# Fitting a minibinder to a bacterial DUF4160 protein

How can a pair of helices grip a surface where greasy and charged groups sit side by side? This site on a bacterial DUF4160 domain-containing protein spans strands, loops and a helix, mixing leucine and isoleucine with amides, arginine and lysine. A binder must cover the hydrocarbon without leaving polar groups short of partners.

Target sequence: MPTLFRAGPYRFFCYAGDRDEPPHVHVERDDNEIKFWLKPIRLQKNKGFNTIEINRIQKLVEENQRQLLEAWNDFFDIGDT

Starting 88-residue binder: PLSLEEIEARMERNDKTYDSTFAIIDEAVKQAEAEDAAAAGQGQGGGEARAIADSAQSINMPLAEDNERLLKQQQQLKKQQKKKKQNQ

A model of the two together, with the target as the first chain:
């Protein structure tokens, strides 16, 4: 699971098997995990994070959307042609 | 069964609702965090603002689930259209 980005206690990553899905990111801290779509940014699934953390993580995804999309495309070799 | 047009329209409506609801969540969370900081970082301030944020987030969670289901339906219909083109 390649790490795309780290922000504070959060690790942003993707699964190699997700190539055929729309661009998205998984974010983990401890035993908690959340998934956001990137185009547009939408909460998709949450395991364990509370509302304040969900909002905080979504703000981080928004702030780094371009970097996350570039990392997604680079890992899957998408959208450069 | 929904058409591709109906799927797209419903996803667009879900997106608009998500955006307006997220603005409510964002403001309520900012309020809750400011109240927590004023309470010397005890983590117990901002109860009303937290309740507003929780209620609004309960609106967005079903929208995310609905859009996941709609995306799967969209992908299935696009595969059917691609297969039909190849068989022409």
């Amino acid at each position: 699971m390649p790490t795309l980005f780290r922000a504070g206690p959060y690790r942003f990553f993707c699964y190699a098997g997700d190539r055929d899905e729309p661009p998205h990111v998984h974010v983990e801290r401890d035993d908690n995990e959340i998934k956001f779509w990137l185009k547009p940014i939408r909460l998709q699934k949450n395991k364990g994070f509370n509302t304040i953390e969900i909002n905080r993580i979504q703000k981080l995804v928004e702030e780094n959307q371009r970097q996350l999309l570039e990392a997604w495309n680079d890992f899957f070799d998408i959208g450069d042609t | 069964p929904l058409s591709l047009e109906e799927i797209e329209a419903r996803m667009e409506r879900n997106d608009k609702t998500y955006d307006s609801t997220f603005a409510i969540i964002d403001e309520a969370v900012k309020q809750a965090e400011a109240e927590d900081a004023a309470a010397a970082g005890q983590g117990q301030g901002g109860g009303e603002a937290r309740a507003i944020a929780d209620s609004a987030q309960s609106i967005n969670m079903p929208l995310a689930e609905d859009n996941e289901r709609l995306l799967k339906q969209q992908q299935q219909l696009k595969k059917q259209q691609k297969k039909k083109k190849q068989n022409q």

All structures and binding effects here are inferred by computation, not observed. Every mutation is in the binder, and each variant is made from and compared with the template, the best design so far.

## 1. Positions 53 and 68

Do p.Ala53Val and p.Glu68Leu leave the target bound more firmly in the prediction? No, less firmly.

In the template's second helix, Ala53 grazes target Thr51 and Glu68 hydrogen-bonds to target Gln44. Leucine cannot make that bond, and valine adds a branch near the target. Either might be responsible, but the variant has no reliable pose to inspect.

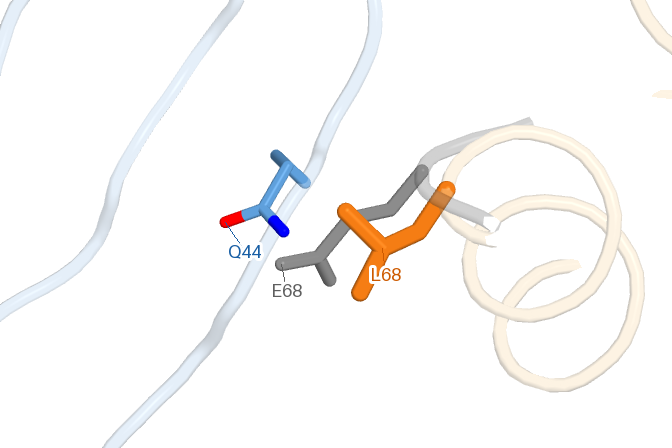
The p.Glu68Leu site near target Gln44, with the variant laid onto the template's pose, the old side chain in gray, the new in orange and the target residue in blue. Dashes in these pictures mark polar contacts in a single prediction; the text counts only contacts that most of the models share.

## 2. Positions 11 and 62

How does the variant with p.Met11Lys and p.Pro62Arg stack up against the template on predicted binding? It comes out ahead.

Neither position touches the target consistently, before or after, so contacts do not explain the gain. Proline lacks the backbone NH used in helical hydrogen bonds, and replacing it may steady the second helix, though that effect is not isolated. Both mutations enter the template.

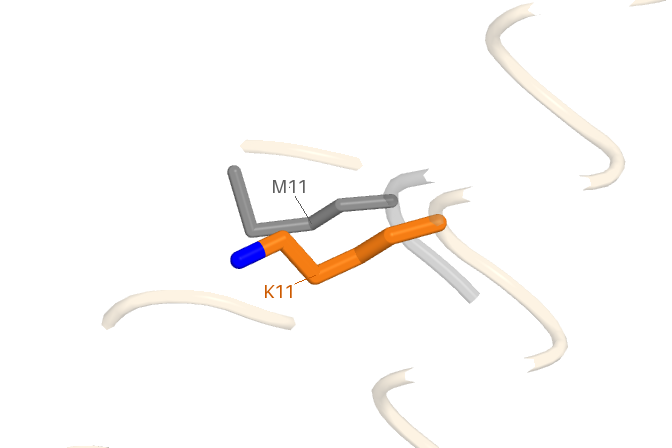
The p.Met11Lys site, with no target residue near enough to draw.

## 3. Positions 22 and 57

Do p.Phe22Gln and p.Gln57Ser hurt or help predicted binding? Neither.

Phe22, in the first helix, rests against target Gln58 and Lys59, whereas Gln22 hydrogen-bonds to target Asn55. In the second helix, the shorter Ser57 keeps Gln57's contact with target Thr51 but loses target Ile54. Binder Tyr18 also stops packing against target Gln58. The new bond may offset the lost packing. The template stays.

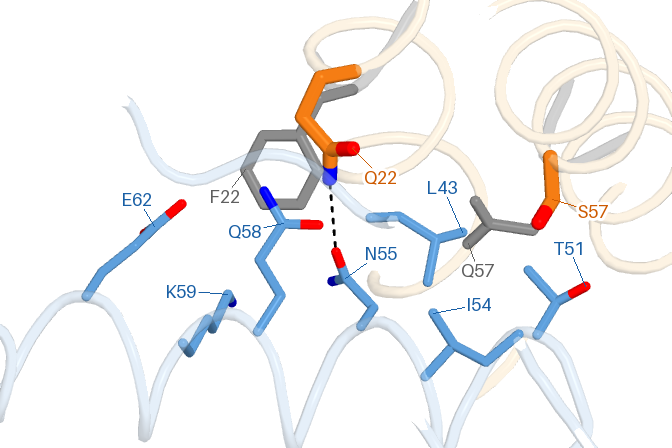
Mutations p.Phe22Gln and p.Gln57Ser among target Thr51, Ile54, Asn55, Gln58 and Lys59.

## 4. Positions 19 and 26

With p.Asp19Glu and p.Asp26Lys, is the target expected to be held more tightly? No, less tightly.

Glu19 preserves the first helix's salt bridge to target Arg42. Asp26 hydrogen-bonds to target Asn55 and pairs with target Lys59, while Lys26 gives these up for a salt bridge to target Glu62. Binder Tyr18 again loses its packing on target Gln58. The charge reversal is the likelier culprit, suggesting that salt bridges are not interchangeable.

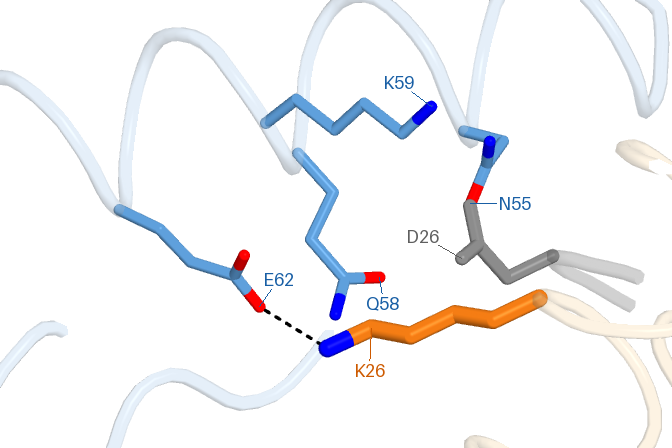
Mutation p.Asp26Lys beside target Asn55, Gln58, Lys59 and Glu62.

## 5. Positions 22 and 53

Where do p.Phe22Arg and p.Ala53Tyr put the variant on predicted binding? Far behind the template.

No dependable pose emerges. Arginine brings positive charge to where Phe22 lies against target Lys59, and tyrosine puts a large ring where Ala53 just reaches target Thr51. Repulsion and crowding are both plausible and cannot be separated here.

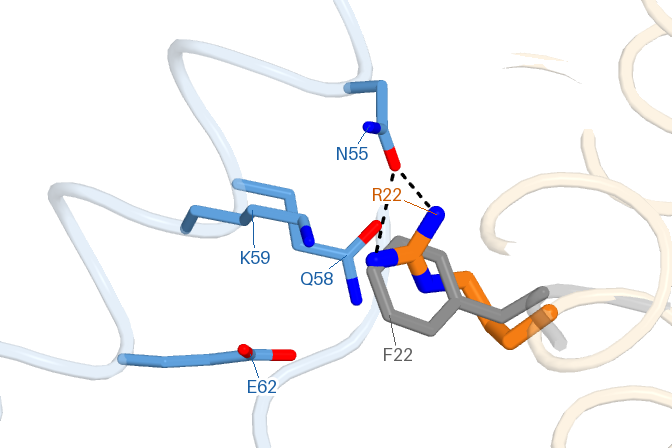
Mutation p.Phe22Arg near target Asn55, Gln58, Lys59 and Glu62.

## 6. Positions 15 and 50

Is the modelled binding hurt or helped by p.Asp15Ala and p.Arg50Met? It is hurt.

Alanine removes the first-helix salt bridge between Asp15 and target Arg42. In the second helix, Met50 settles against target Ile52, which Arg50 only brushes. Elsewhere, binder Asp26 loses its hydrogen bond to target Asn55, and binder Glu33 its salt bridge to target Arg56. The added packing apparently cannot repay these polar losses.

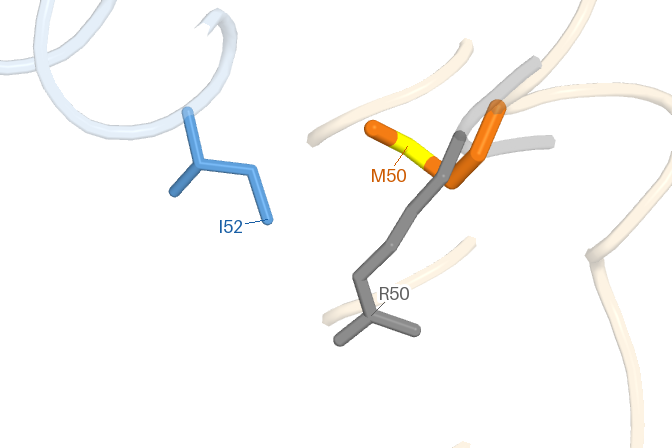
Mutation p.Arg50Met next to target Ile52.

## 7. Positions 53, 61 and 64

Do p.Ala53Glu, p.Met61Val and p.Ala64Arg give a firmer predicted grip? No, a much weaker one.

All lie in the second helix, where Ala53 skims target Thr51, Met61 meets target Leu43 and Asn46, and Ala64 sits against target Gln44. Long, charged side chains may not fit the alanine positions, and valine has less reach than methionine. Without a trustworthy pose, these remain guesses.

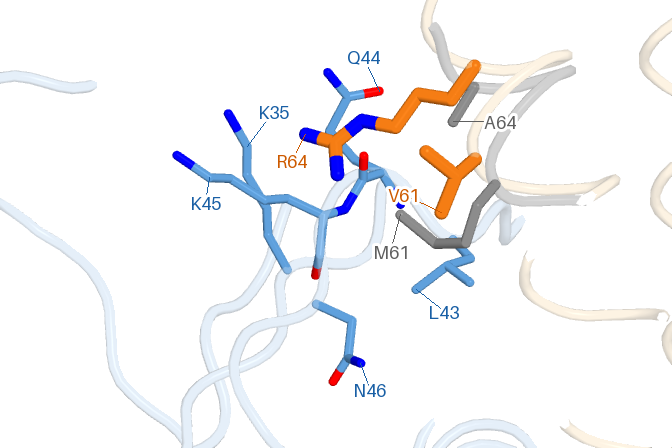
Mutations p.Ala64Arg and p.Met61Val near target Leu43, Gln44, Lys45 and Asn46, with the variant laid onto the template's pose.

## 8. Positions 18, 22 and 77

How does a variant carrying p.Tyr18Phe, p.Phe22Met and p.Leu77Gln compare on computed binding? It is roughly level.

Tyr18, in the first helix, packs against target Arg42, Leu43 and Gln58, and hydrogen-bonds to the Leu43 backbone and to Gln58. Phe18 lacks the hydroxyl and keeps only the Arg42 contact. Met22 retains target Gln58 but not Lys59, and position 77 stays clear of the target. The contacts do not explain why these losses cost so little. The template is kept.

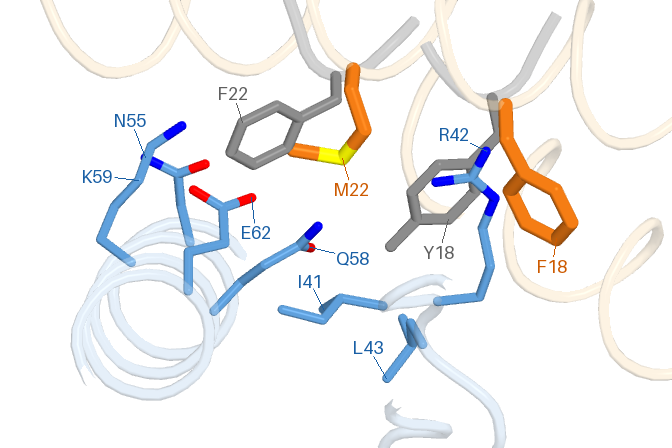
Mutations p.Tyr18Phe and p.Phe22Met facing target Arg42, Leu43, Gln58 and Lys59.

## 9. Positions 57 and 64

Are p.Gln57Leu and p.Ala64Gly predicted to hurt or help binding? They hurt it.

Leu57 covers target Thr51 and Ile54, just as glutamine does. Glycine removes the methyl group that Ala64 rests on target Gln44, leaving only glancing contact with that residue and target Leu43. It also tends to loosen helices, which makes it a reasonable suspect, although leucine may share the blame.

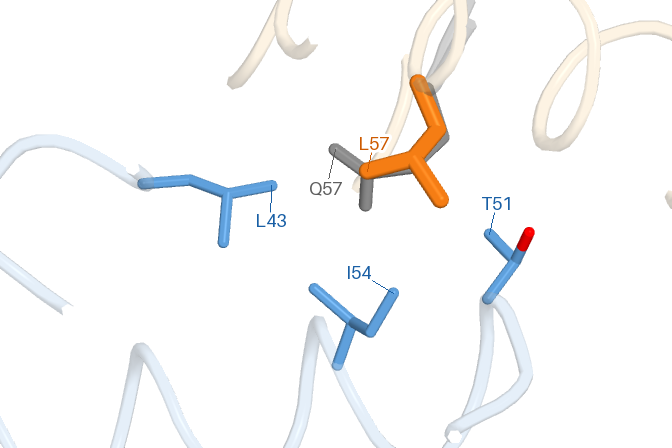
Mutation p.Gln57Leu beside target Leu43, Thr51 and Ile54.

## 10. Positions 19, 57 and 68

Is the target bound more firmly in the model after p.Asp19Gln, p.Gln57Glu and p.Glu68Asp? No, less firmly.

Neutral Gln19 forfeits the salt bridge to target Arg42 and finds no lasting partner. Glu57 still lies against target Thr51 and Ile54, and Asp68 still hydrogen-bonds to target Gln44. The pose shifts, and binder Ile25 leaves target Asn55. The missing salt bridge may matter, as may the new charge beside hydrophobic Ile54.

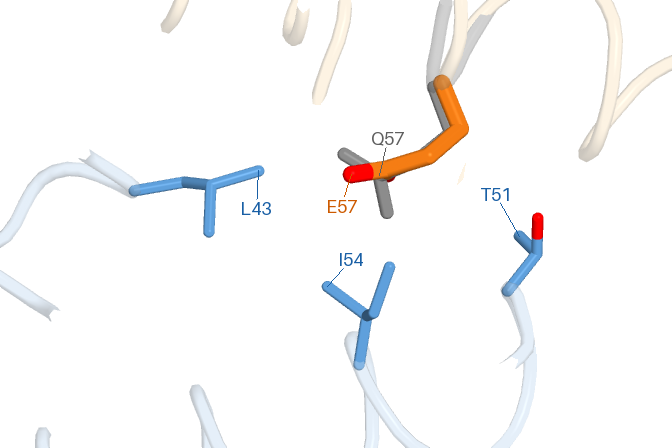
Mutation p.Gln57Glu near target Leu43, Thr51 and Ile54.

## 11. Positions 22 and 47

How does the p.Phe22Tyr, p.Gly47Ala variant measure up on predicted binding? It moves ahead of the template.

Tyr22 keeps a ring against target Gln58, extends the packing to target Glu62, and hydrogen-bonds to target Lys59 and Glu62. A ring tipped with a hydroxyl seems well matched to these long, polar side chains. Ala47 has no regular target contact but could contribute by stiffening the second helix. Both mutations are carried forward.

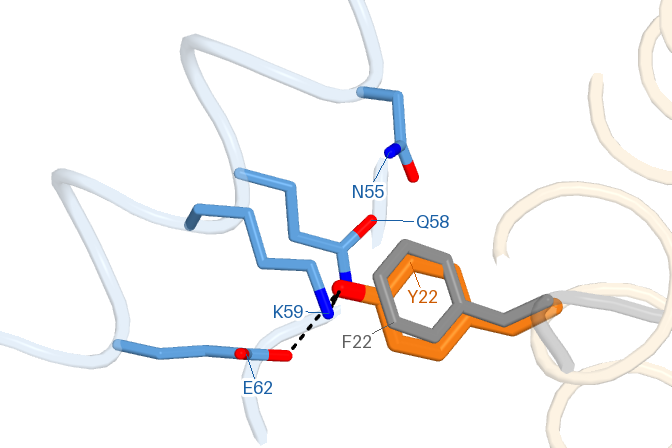
Mutation p.Phe22Tyr alongside target Asn55, Gln58, Lys59 and Glu62.

## 12. Positions 33, 35 and 61

Do p.Glu33Leu, p.Glu35Leu and p.Met61Tyr hurt or help the expected binding? They help.

In the first helix, Leu33 trades glutamate's salt bridge with target Arg56 for hydrophobic contact with target Ile52, while position 35 remains off the interface. Met61 lies against target Leu43 and Lys45; Tyr61 keeps Leu43 and hydrogen-bonds to target Asn46. Either interface change could account for the gain. All three mutations join the template.

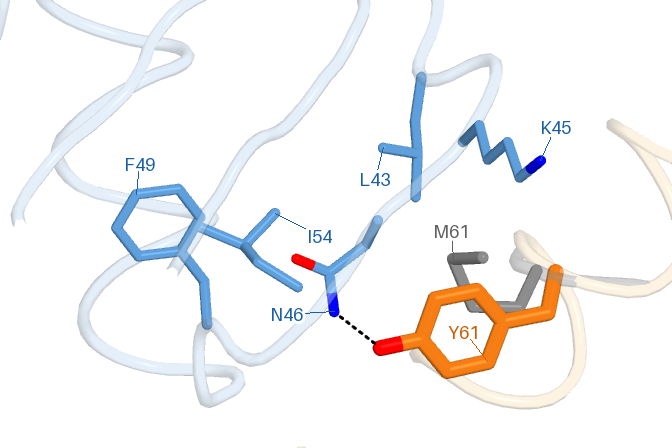
Mutation p.Met61Tyr among target Leu43, Lys45, Asn46, Phe49 and Ile54.

## 13. Positions 29 and 57

Should p.Val29Asp and p.Gln57Leu make the predicted complex tighter? No, it is much weaker.

Val29, in the first helix, nestles against target Ile52 and Asn55. Asp29 instead presses a carboxylate against target Thr51 and Ile52, probably shedding water without gaining an opposite charge. Binder Tyr22 leaves target Glu62 and picks up target Asn55, which binder Ile25 loses. Leu57 keeps glutamine's contacts, but appears in variant 9 as well and cannot be cleared.

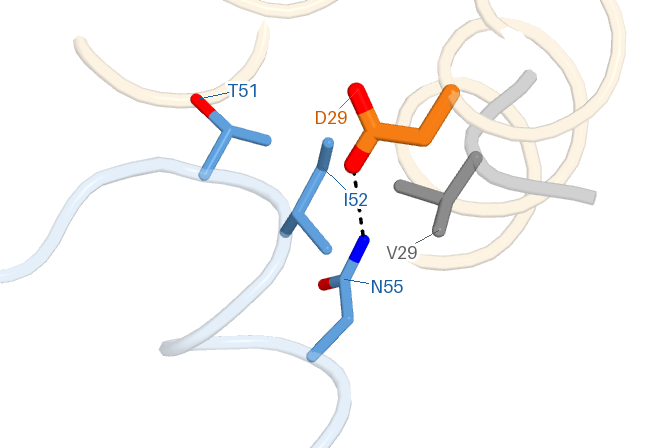
Mutation p.Val29Asp against target Thr51, Ile52 and Asn55.

## 14. Positions 18, 57 and 61

How does the variant with p.Tyr18Asn, p.Gln57Asn and p.Tyr61Gln fare on modelled binding? It falls far behind.

Asn18 keeps only target Arg42, Asn57 loses target Ile54, and Gln61 scarcely reaches target Leu43 and Asn46. Binder Tyr22 abandons target Glu62 and hydrogen-bonds to the target Leu43 backbone, which Tyr18 no longer engages. The smaller amides probably leave too much of this surface uncovered.

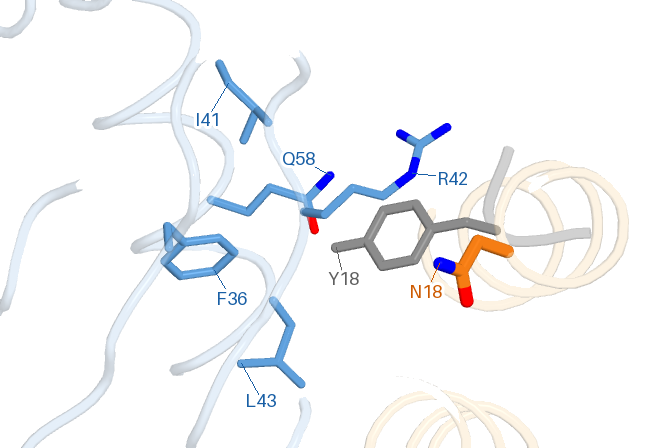
Mutation p.Tyr18Asn near target Phe36, Ile41, Arg42, Leu43 and Gln58.

## 15. Positions 15 and 20

Is predicted binding better or worse for p.Asp15Asn and p.Ser20Glu? It is about the same.

Asn15 still rests against target Arg42, with a hydrogen bond replacing the salt bridge. Position 20, also in the first helix, has no persistent target contact with either side chain. Together with variant 6, this suggests that a polar partner at position 15 may suffice without a charge. The template is unchanged.

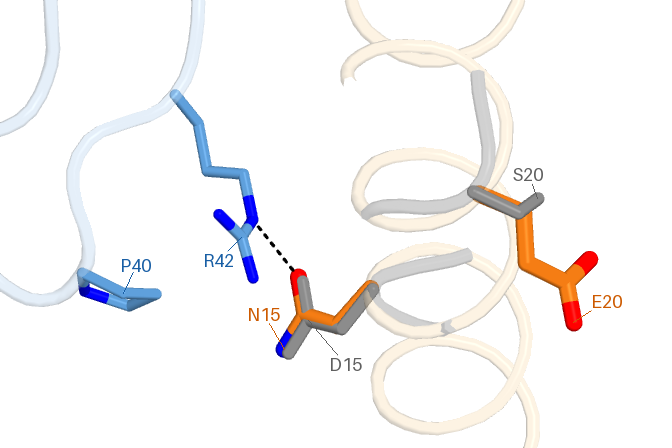
Mutations p.Asp15Asn and p.Ser20Glu, with target Pro40 and Arg42.

## 16. Positions 18 and 61

Do p.Tyr18Leu and p.Tyr61Asp strengthen the computed hold on the target? No, they weaken it greatly.

Leu18 merely brushes target Arg42 and Asp61 hardly meets target Leu43, so the tyrosines' packing and hydrogen bonds are gone. Binder Tyr22 and Ile25 also lose their packing on target Glu62 and Asn55, respectively. As in variant 14, removing both rings seems costly, though their separate shares are unknown.

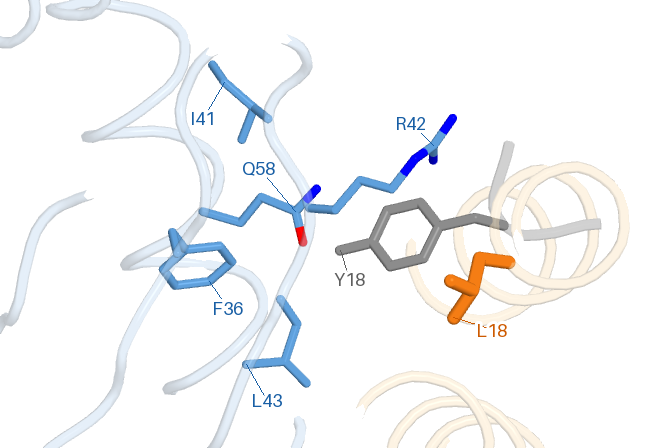
Mutation p.Tyr18Leu near target Phe36, Ile41, Arg42, Leu43 and Gln58.

## What this target wants

The best design is variant 12, which combines p.Met11Lys, p.Phe22Tyr, p.Glu33Leu, p.Glu35Leu, p.Gly47Ala, p.Met61Tyr and p.Pro62Arg. It is predicted to bind far better than the starting design, and its interface is modelled with confidence.

Final sequence: PLSLEEIEARKERNDKTYDSTYAIIDEAVKQALALDAAAAGQGQGGAEARAIADSAQSINYRLAEDNERLLKQQQQLKKQQKKKKQNQ

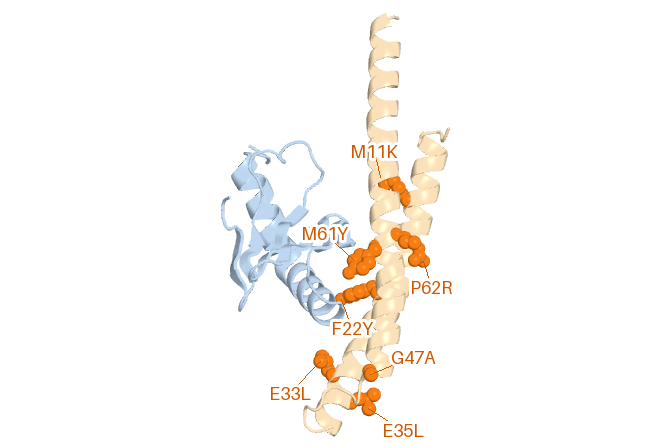
The whole final complex, with the target in pale blue, the binder in pale orange and side chains that differ from the start as orange spheres.

Along the binder's first helix, the predictions favor an acid at 19 and an acid or amide at 15, both facing target Arg42. They favor an aromatic ring at 18, with tyrosine also bonding to the target's Leu43 backbone and Gln58. Tyrosine suits 22, against target Gln58 and Glu62, and aspartate suits 26, between target Asn55 and Lys59. Hydrophobic side chains at 25, 29 and 33 cover target Asn55 and Ile52.

In the second helix, the favored design places Asp54 and Gln57 by target Thr51, with Gln57 also covering target Ile54. Tyr61 spans target Leu43 and Asn46, Ala64 sits against target Gln44, and Leu71 meets target Pro22 and Trp37.

The predictions argue against positive charge at binder positions 22 and 26, an acid at 29, enlarging Ala53, putting glycine or arginine at 64, and shrinking 18 and 61 together. Because every variant combines mutations, these preferences are inferences from groups of changes.